Editing a nanobody against a Shewanella Rap1a domain protein

The target is a Rap1a immunity protein domain-containing protein from Shewanella: MKSVYRSFALLALPLLLICNNAKAEVDMGTYLNLCRASQDVCKLMFFSTVDGIKWGVLTNENYRGETDIKTQQHFFCWDELSKKSQSALFDEFFNSLNVNDFSSGTGAQLPLAYAVTASLKAKYPSCKK

The starting nanobody, numbered sequentially along its chain like the target: QVQLVQSGGGLVQAGGSLRLSCAASVRLDDFFILGWYRQAPGKQRELVADISALGNTNYADSGKGRFTISRDNAKNTVYLQMNRLKPEDTAVYYCHAKRLGVKNSEAWGQGTQVTVSS

In silico complex, binder last:
């Protein structure tokens, strides 16, 4: 009885410590360091992030019953966003970015996905009125 | 152009409290960083506190433990609660906001005088 309980307690503690130290998302500080180390990784992560954002928004529009591209304009203006290549969006993101805002402090802690979403939202706001 | 309109401030005795307010002409959700700076006569403008869009805060050592930054998205307003004020807190306080993805990304409030008498 006591031996079995002690064994379970020892196994559970290391697993809890590992989980508590995990960081699940890439923040802007980490992303900018990766960009400095490899432009290929920098672009790949940006492109994957943009694709995830686009599909997340389109899926939400579909759940709202907006299944036509003309009615899916509530968050992004797809008429304008869809004209842009991933490479063009990458250039726009970095041209609008002050890197010093994200190298340290509270800006560096912001998720990459948040920063990309906020930038796309500012550049391609809703065109449905 | 984004407008930041400040209110609050004034004269207070040492040990007192003030709350500064800053109302934005656009949604607070548009800003990735909101903050308060101050400038005493003959000194450089310095950060007091900032808050990210996701609620992460940072405080300068001079106000840590005494000052609290907060935001109310429903009122488009950011606040600085200043407690246990000292004469060295005397300065003009400015709210500051930054947006992503636009050229004119920074906005500053008009400034408000805080004077702490000994």
């Amino acid at each position: 009885m006591k031996s079995v309980y002690r064994s379970f307690a020892l196994l559970a503690l290391p697993l809890l410590l590992i989980c508590n130290n995990a960081k699940a998302e890439v923040d802007m500080g980490t992303y900018l360091n990766l960009c400095r180390a490899s432009q290929d990784v920098c672009k790949l992560m940006f492109f994957s992030t943009v694709d995830g954002i686009k599909w997340g928004v389109l899926t939400n529009e579909n759940y709202r019953g907006e299944t036509d591209i003309k009615t899916q304009q509530h968050f992004f203006c797809w008429d304008e966003l869809s004209k842009k290549s991933q490479s063009a969006l990458f250039d726009e993101f970095f041209n609008s970015l002050n890197v010093n805002d994200f190298s340290s402090g509270t800006g560096a802690q912001l998720p990459l996905a948040y920063a990309v979403t906020a930038s796309l939202k500012a550049k391609y706001p809703s065109c449905k009125k | 152009q984004v407008q930041l309109v400040q209110s609050g401030g004034g004269l207070v005795q040492a040990g007192g409290s003030l709350r500064l307010s800053c109302a934005a002409s656009v949604r607070l959700d548009d800003f990735f960083i909101l903050g308060w700076y101050r400038q005493a006569p003959g000194k450089q403008r310095e950060l007091v506190a900032d808050i990210s869009a996701l609620g992460n805060t940072n405080y300068a050592d001079s106000g840590k433990g005494r000052f609290t930054i907060s935001r109310d998205n429903a009122k488009n307003t950011v606040y600085l609660q200043m407690n246990r004020l000292k004469p060295e807190d005397t300065a003009v306080y400015y709210c500051h906001a930054k947006r992503l993805g636009v050229k004119n990304s920074e906005a500053w409030g008009q400034g408000t005088q805080v004077t702490v008498s000994s």

All structures and binding effects described here are computed predictions, not measurements.

Round 1. The edit I33M replaces a CDR1 isoleucine that rests against the target's T106. Introduced into this binder, it is predicted to be a neutral change. Methionine keeps that contact, and the binder's N56 now reaches T106 too. Either nonpolar side chain seems adequate here, and the starting design remains the current lead.

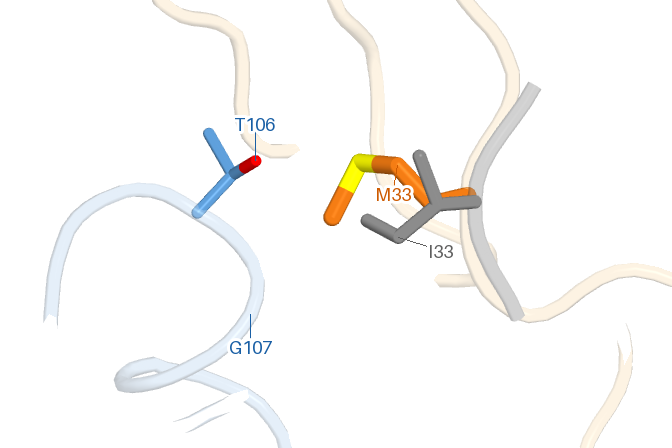
I33M beside target T106 and G107, with the old side chain gray, the new one orange and target residues blue. Dashes in these pictures mark polar contacts in a single prediction; some don't hold up in repeat predictions, and the text doesn't count them.

Round 2. D50H changes a CDR2 aspartate that hydrogen-bonds to the target's T106. As modeled, the edit appears to impair binding, and it is dropped. The variant has no reliable placement on the target, so its contacts cannot be read. A histidine ring may be a poor substitute for a compact carboxylate accepting a hydrogen bond.

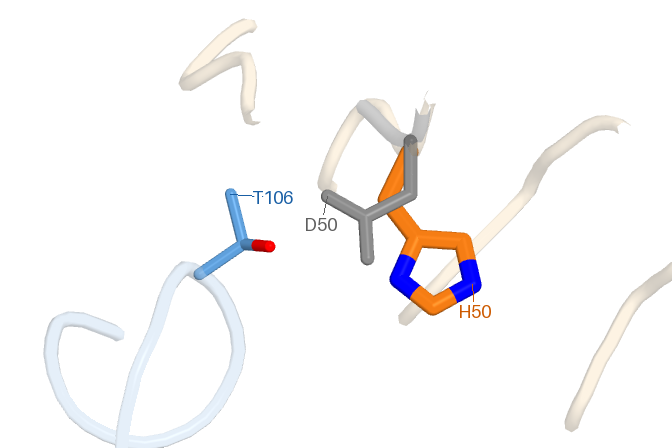
D50H with target T106.

Round 3. F32Y adds a hydroxyl to a CDR1 ring lying against target D101, F102, L110 and Y114. With it, the binder is expected to bind about as tightly. Tyrosine keeps those neighbors and hydrogen-bonds to D101, but binder I33 leaves target T106 and binder N56 loses its hydrogen bond to target Q109. The gain and losses may cancel, and the current lead stands.

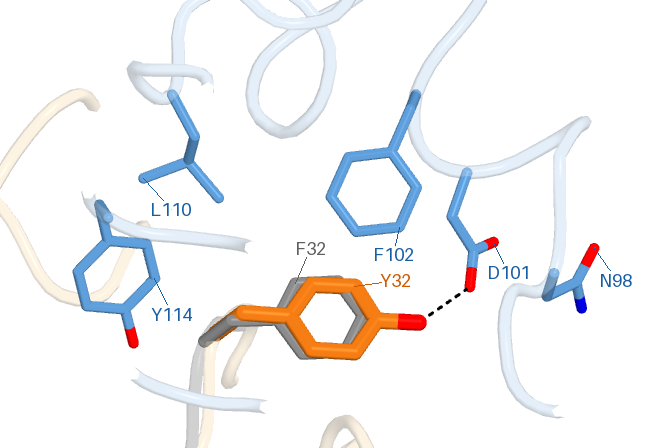
F32Y among target N98, D101, F102, L110 and Y114.

Round 4. F32L/L54F swaps that same ring for leucine and puts a ring at CDR2 position 54, where leucine meets target L110 and P111. Given these edits, predicted binding drops sharply, and neither is kept. No dependable pose emerges. Lost aromatic surface at 32 or added bulk at 54 could be responsible, but this round cannot separate them.

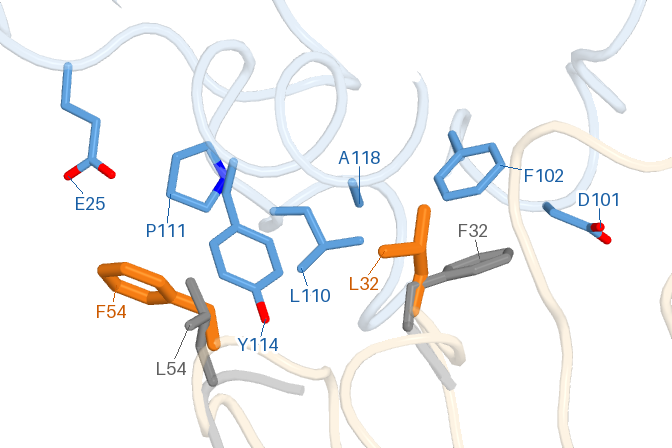
F32L/L54F near target D101, F102, L110, P111 and Y114.

Round 5. L54K/G101D introduces opposite charges. Binder L54 sits against target L110 and P111, while G101 in CDR3 only grazes target S96, S119, A122 and K123. In this variant, predicted recognition of the target is poorer, and the pair is discarded. Its position on the target is uncertain. Burying charge is costly and might explain the loss, though neither edit can be singled out.

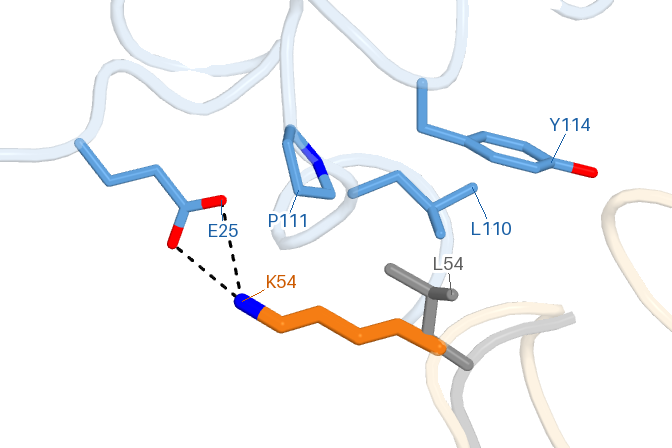
L54K near target E25, L110, P111 and Y114.

Round 6. D50T puts a small, neutral polar residue in place of the aspartate bonded to target T106. The prediction for this variant is that it binds the target worse, so D50 stays. Again the complex is too uncertain to inspect. Threonine can form hydrogen bonds, but it may lack the reach or charge that this one needs.

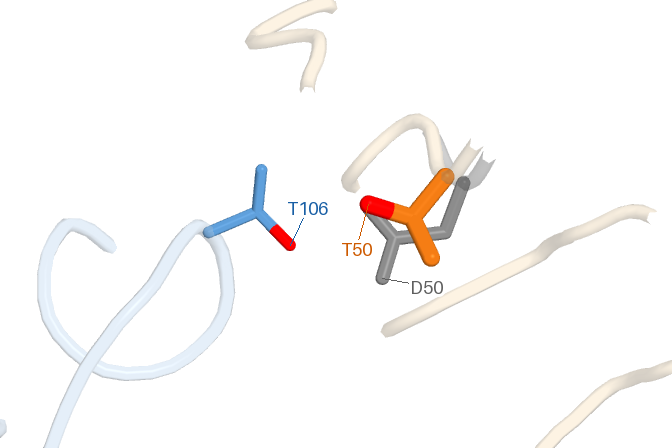
D50T with target T106.

Round 7. D50Y offers target T106 a phenol instead of its aspartate partner. Introduced into this binder, it is a large predicted setback and is rejected. The variant finds no convincing pose. Since histidine, threonine and tyrosine all fall short, the carboxylate itself probably matters, and tyrosine's bulk may add a further penalty.

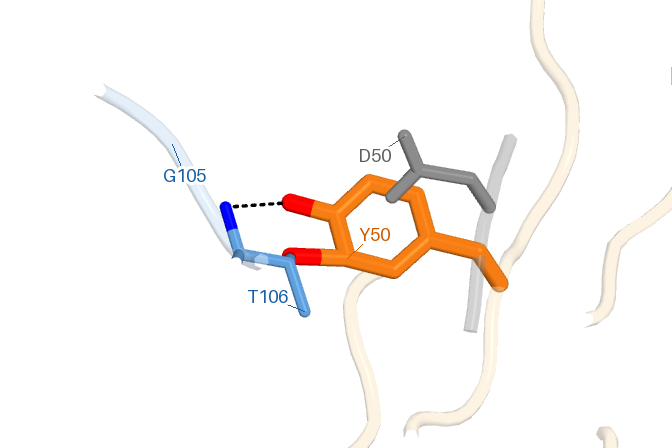
D50Y with target G105 and T106.

Round 8. D30F replaces a CDR1 aspartate that has no lasting contact with the target. As modeled, the edit appears to enhance binding greatly, and the variant becomes the current lead. F30 lies against target Y114 and hydrogen-bonds to it through the binder's backbone. The pose shifts: binder F31 now meets target Y114, T117 and A118, while binder F32 leaves target D101, F102 and L110. Trading a charge for a ring likely lets CDR1 settle onto the helix carrying Y114.

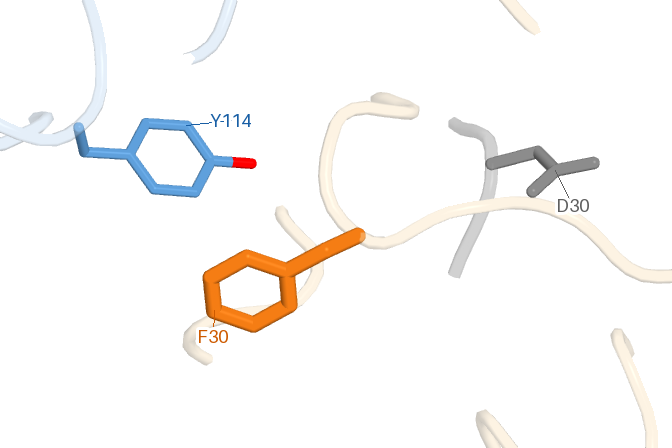
D30F with target Y114, the earlier binder superimposed on the variant's pose.

Round 9. G101A adds a methyl group to the CDR3 glycine, which in the current lead only brushes target N98, D101 and A122. With this edit, the binder is expected to bind more tightly, and it is carried forward alongside D30F. Alanine nestles against target A118 and S119. It probably fills space that glycine leaves empty, and it may also stiffen the loop.

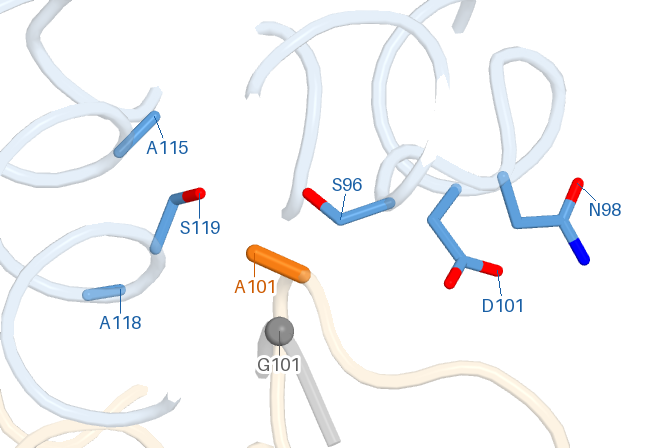
G101A among target S96, N98, D101, A115, A118 and S119.

Round 10. L54Y/L100F turns both leucines aromatic. Binder L54 touches target P111 and Y114, and L100 in CDR3 touches target F102 and Y114. Given these edits, predicted binding falls steeply, and the current lead is unchanged. Y54 gains a hydrogen bond to target E25, and F100 contacts target L97, D101, F102, L110 and A115. However, binder T57 and N58 lose their backbone hydrogen bonds to target Q109 and T106. One or both rings may pry CDR2 out of position, so new contacts need not mean a better fit.

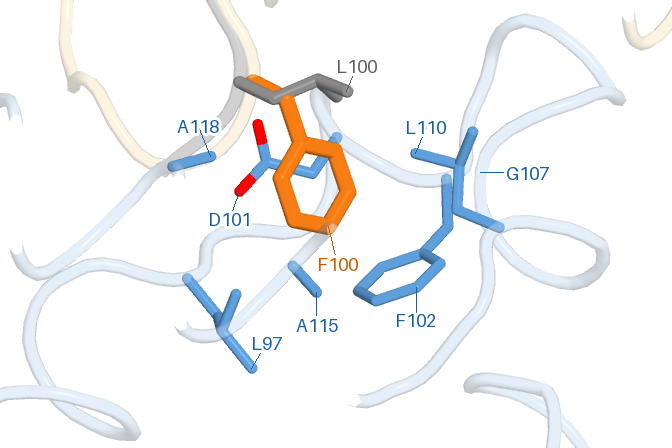
L100F among target L97, D101, F102, L110, A115 and A118.

Round 11. S52N enlarges a CDR2 serine that lightly touches target T106 and L110. In this variant, predicted recognition is much poorer, so serine is retained. Asparagine presses against both residues and hydrogen-bonds to the backbone of T106. Meanwhile binder L54 moves from target Y114 to L110, T57 loses its backbone bond to target Q109, and N58 leaves target G105. The larger side chain seems to win its own contacts by displacing its neighbors.

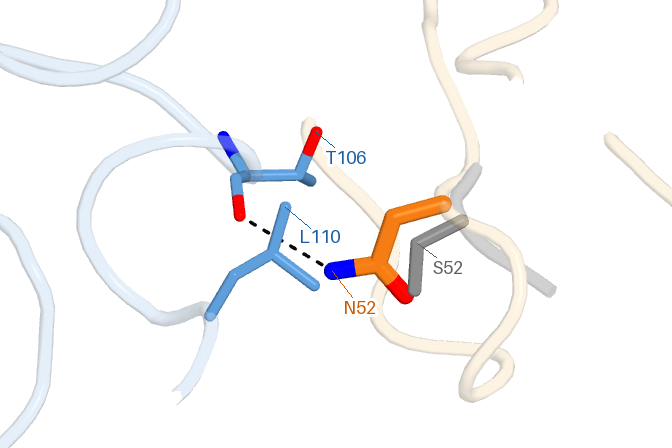
S52N with target T106 and L110.

Round 12. F30R/F31I alters adjacent CDR1 rings: F30, against target Y114, and F31, against target Y114, T117, A118 and K121. The prediction is that this variant binds far worse, and both phenylalanines stay. No trustworthy pose is found. Removing the aromatic cover from Y114 is a plausible cause, though the share of each edit is unknown.

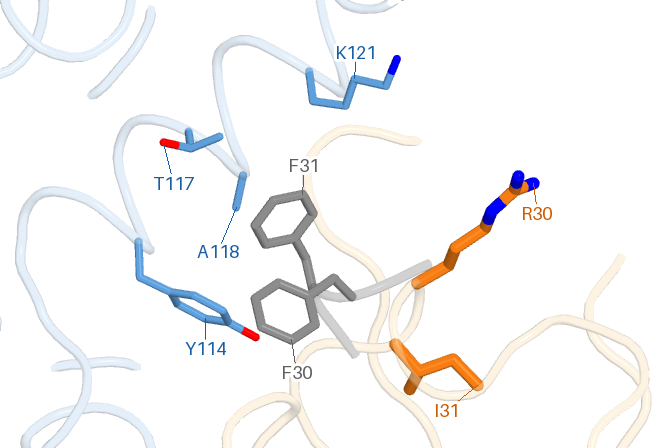
F30R/F31I superimposed on the earlier design's pose, with target Y114, T117, A118 and K121.

Round 13. F31Y adds a hydroxyl to the ring that spans target Y114, T117, A118 and K121. Introduced into this binder, it is neutral for predicted binding, and the current lead keeps F31. Tyrosine meets the same residues and forms no new hydrogen bond to the target. The ring appears to do the work, with room to spare for the hydroxyl.

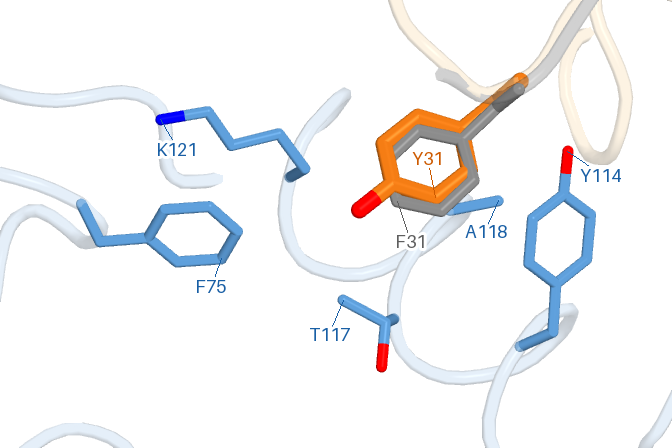
F31Y among target F75, Y114, T117, A118 and K121.

Round 14. I51L/L54M makes conservative changes in CDR2, where I51 skims target T106 and L54 rests on target P111 and Y114. As modeled, the pair appears to impair binding severely and is set aside. L51 has no stable target contact, M54 keeps Y114 but loses P111, and binder N56 slips off target Q109. This loop may depend on precise side-chain shapes, although either edit could be the cause.

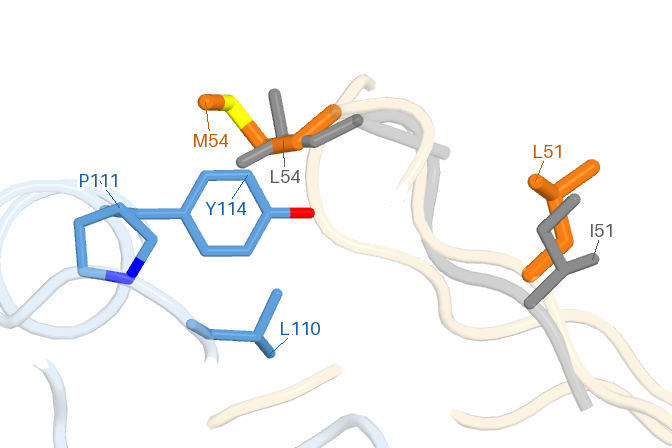
I51L/L54M near target L110, P111 and Y114.

Round 15. F32L is tried alone, at a position that now makes only glancing contact with target Y114. With it, the binder is expected to bind much less tightly, so F32 is kept. Leucine has no persistent target contact. Binder N56 and L100 gain contacts, but R99 loses its hydrogen bond to the backbone of target A118, and A101 also leaves A118. The ring may brace the binder's own loops, which would fit the earlier tolerance of tyrosine here.

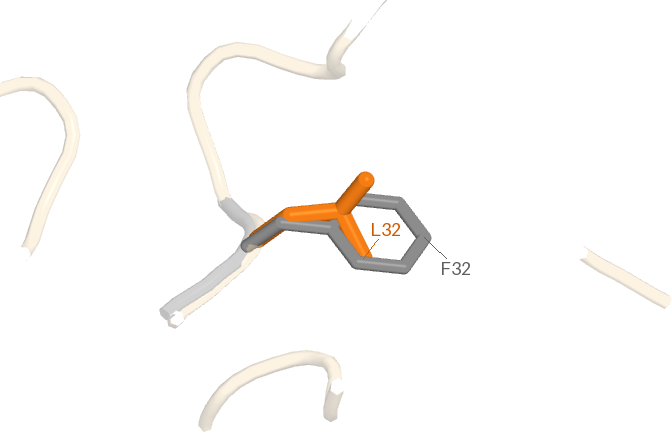
F32L, with no target residue close enough to be drawn.

Round 16. F30V shrinks the residue whose ring and backbone both engage target Y114. Given this edit, predicted binding drops, and phenylalanine stays. Valine preserves the backbone hydrogen bond but no longer rests against the tyrosine. This suggests that the ring contributes in its own right, and that merely being nonpolar is not enough.

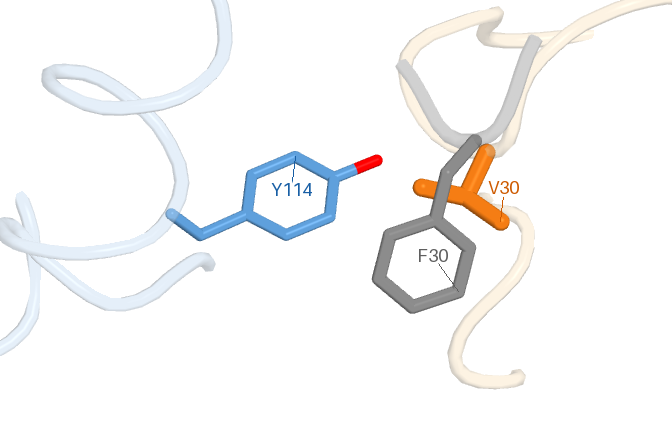
F30V with target Y114.

Round 17. N56I/A101F changes CDR2's N56, which lies against target Q109 and L110, and CDR3's A101, which meets target A118 and S119. In this variant, predicted recognition is better, and it becomes the current lead. I56 keeps the same partners, while F101 reaches target F93, S96, L97, F102, A115, A118 and S119. Binder L100 trades target Y114 for D101, and binder K103 loses a hydrogen bond to the backbone of target N95. The ring plausibly fills a largely nonpolar hollow, and isoleucine may suit L110, but the gain belongs to the pair.

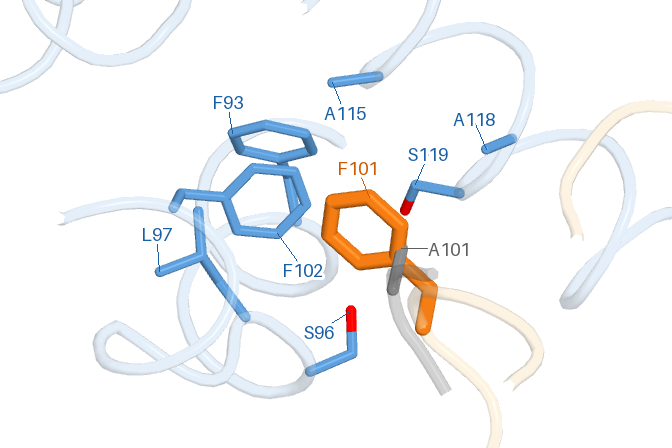
A101F among target F93, S96, L97, F102, A115, A118 and S119.

Round 18. S52N/R99L changes the serine just touching target T106 and L110, and the CDR3 arginine that hydrogen-bonds to the backbone of target A118. The prediction is that this variant binds far worse, and it is not adopted. N52 contacts L110, L99 has no steady target partner, and binder T57 and N58 lose their backbone bonds to target Q109 and T106. S52N alone gave a large predicted loss earlier, so the cost of removing arginine remains unknown.

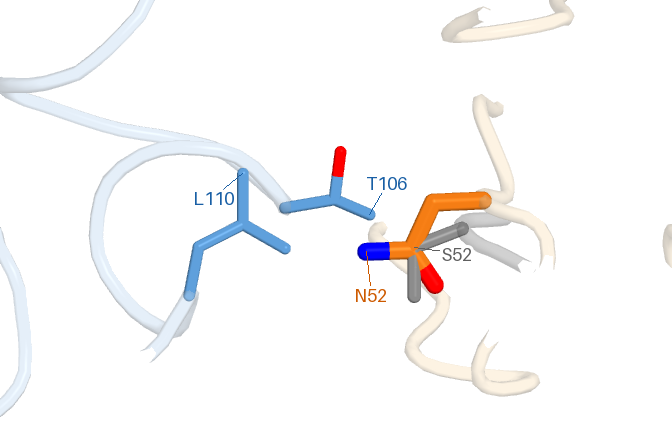
S52N beside target T106 and L110.

The best design overall is the round 17 variant, which differs from the start by D30F/N56I/G101F. It is predicted to bind far better than the starting nanobody, with a confidently modeled interface.

Its sequence is: QVQLVQSGGGLVQAGGSLRLSCAASVRLDFFFILGWYRQAPGKQRELVADISALGITNYADSGKGRFTISRDNAKNTVYLQMNRLKPEDTAVYYCHAKRLFVKNSEAWGQGTQVTVSS

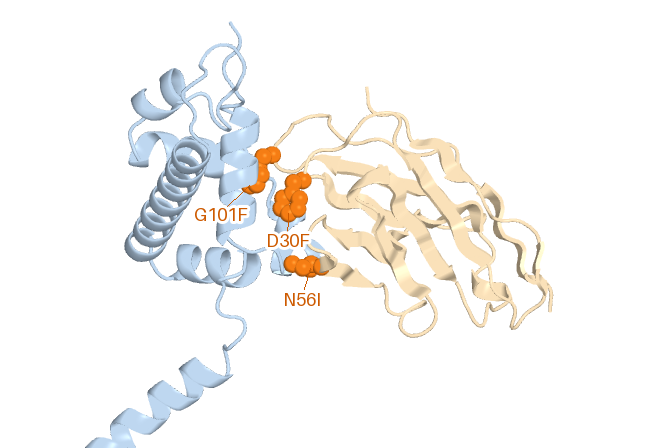
The whole final complex, with the target pale blue, the binder pale orange and the side chains that differ from the start as orange spheres.

Against this target, the predictions favor aromatic cover for the helix around Y114: phenylalanine at binder position 30, and phenylalanine or tyrosine at 31. They also favor nonpolar bulk at binder position 101. Alanine improves on glycine there, and phenylalanine, tested only together with I56, fills the hollow by target F93, L97 and F102. Nearby in CDR3, K98 forms a salt bridge with target D101, R99 bonds to the backbone of target A118, and L100 rests on target D101 and F102, though none of these was changed alone.

Along target G105 to P111, the predictions favor a close CDR2 fit: aspartate at 50 for T106, a small serine at 52, nonpolar L54 and I56 against P111 and L110, and intact backbone hydrogen bonds from T57 and N58. Leucine is the safest choice at 54, although its replacements were all tested in pairs. The changes to avoid are replacing D50, enlarging S52, removing the ring at 30 or 32, and gaining side-chain contacts at the expense of CDR2's backbone hydrogen bonds.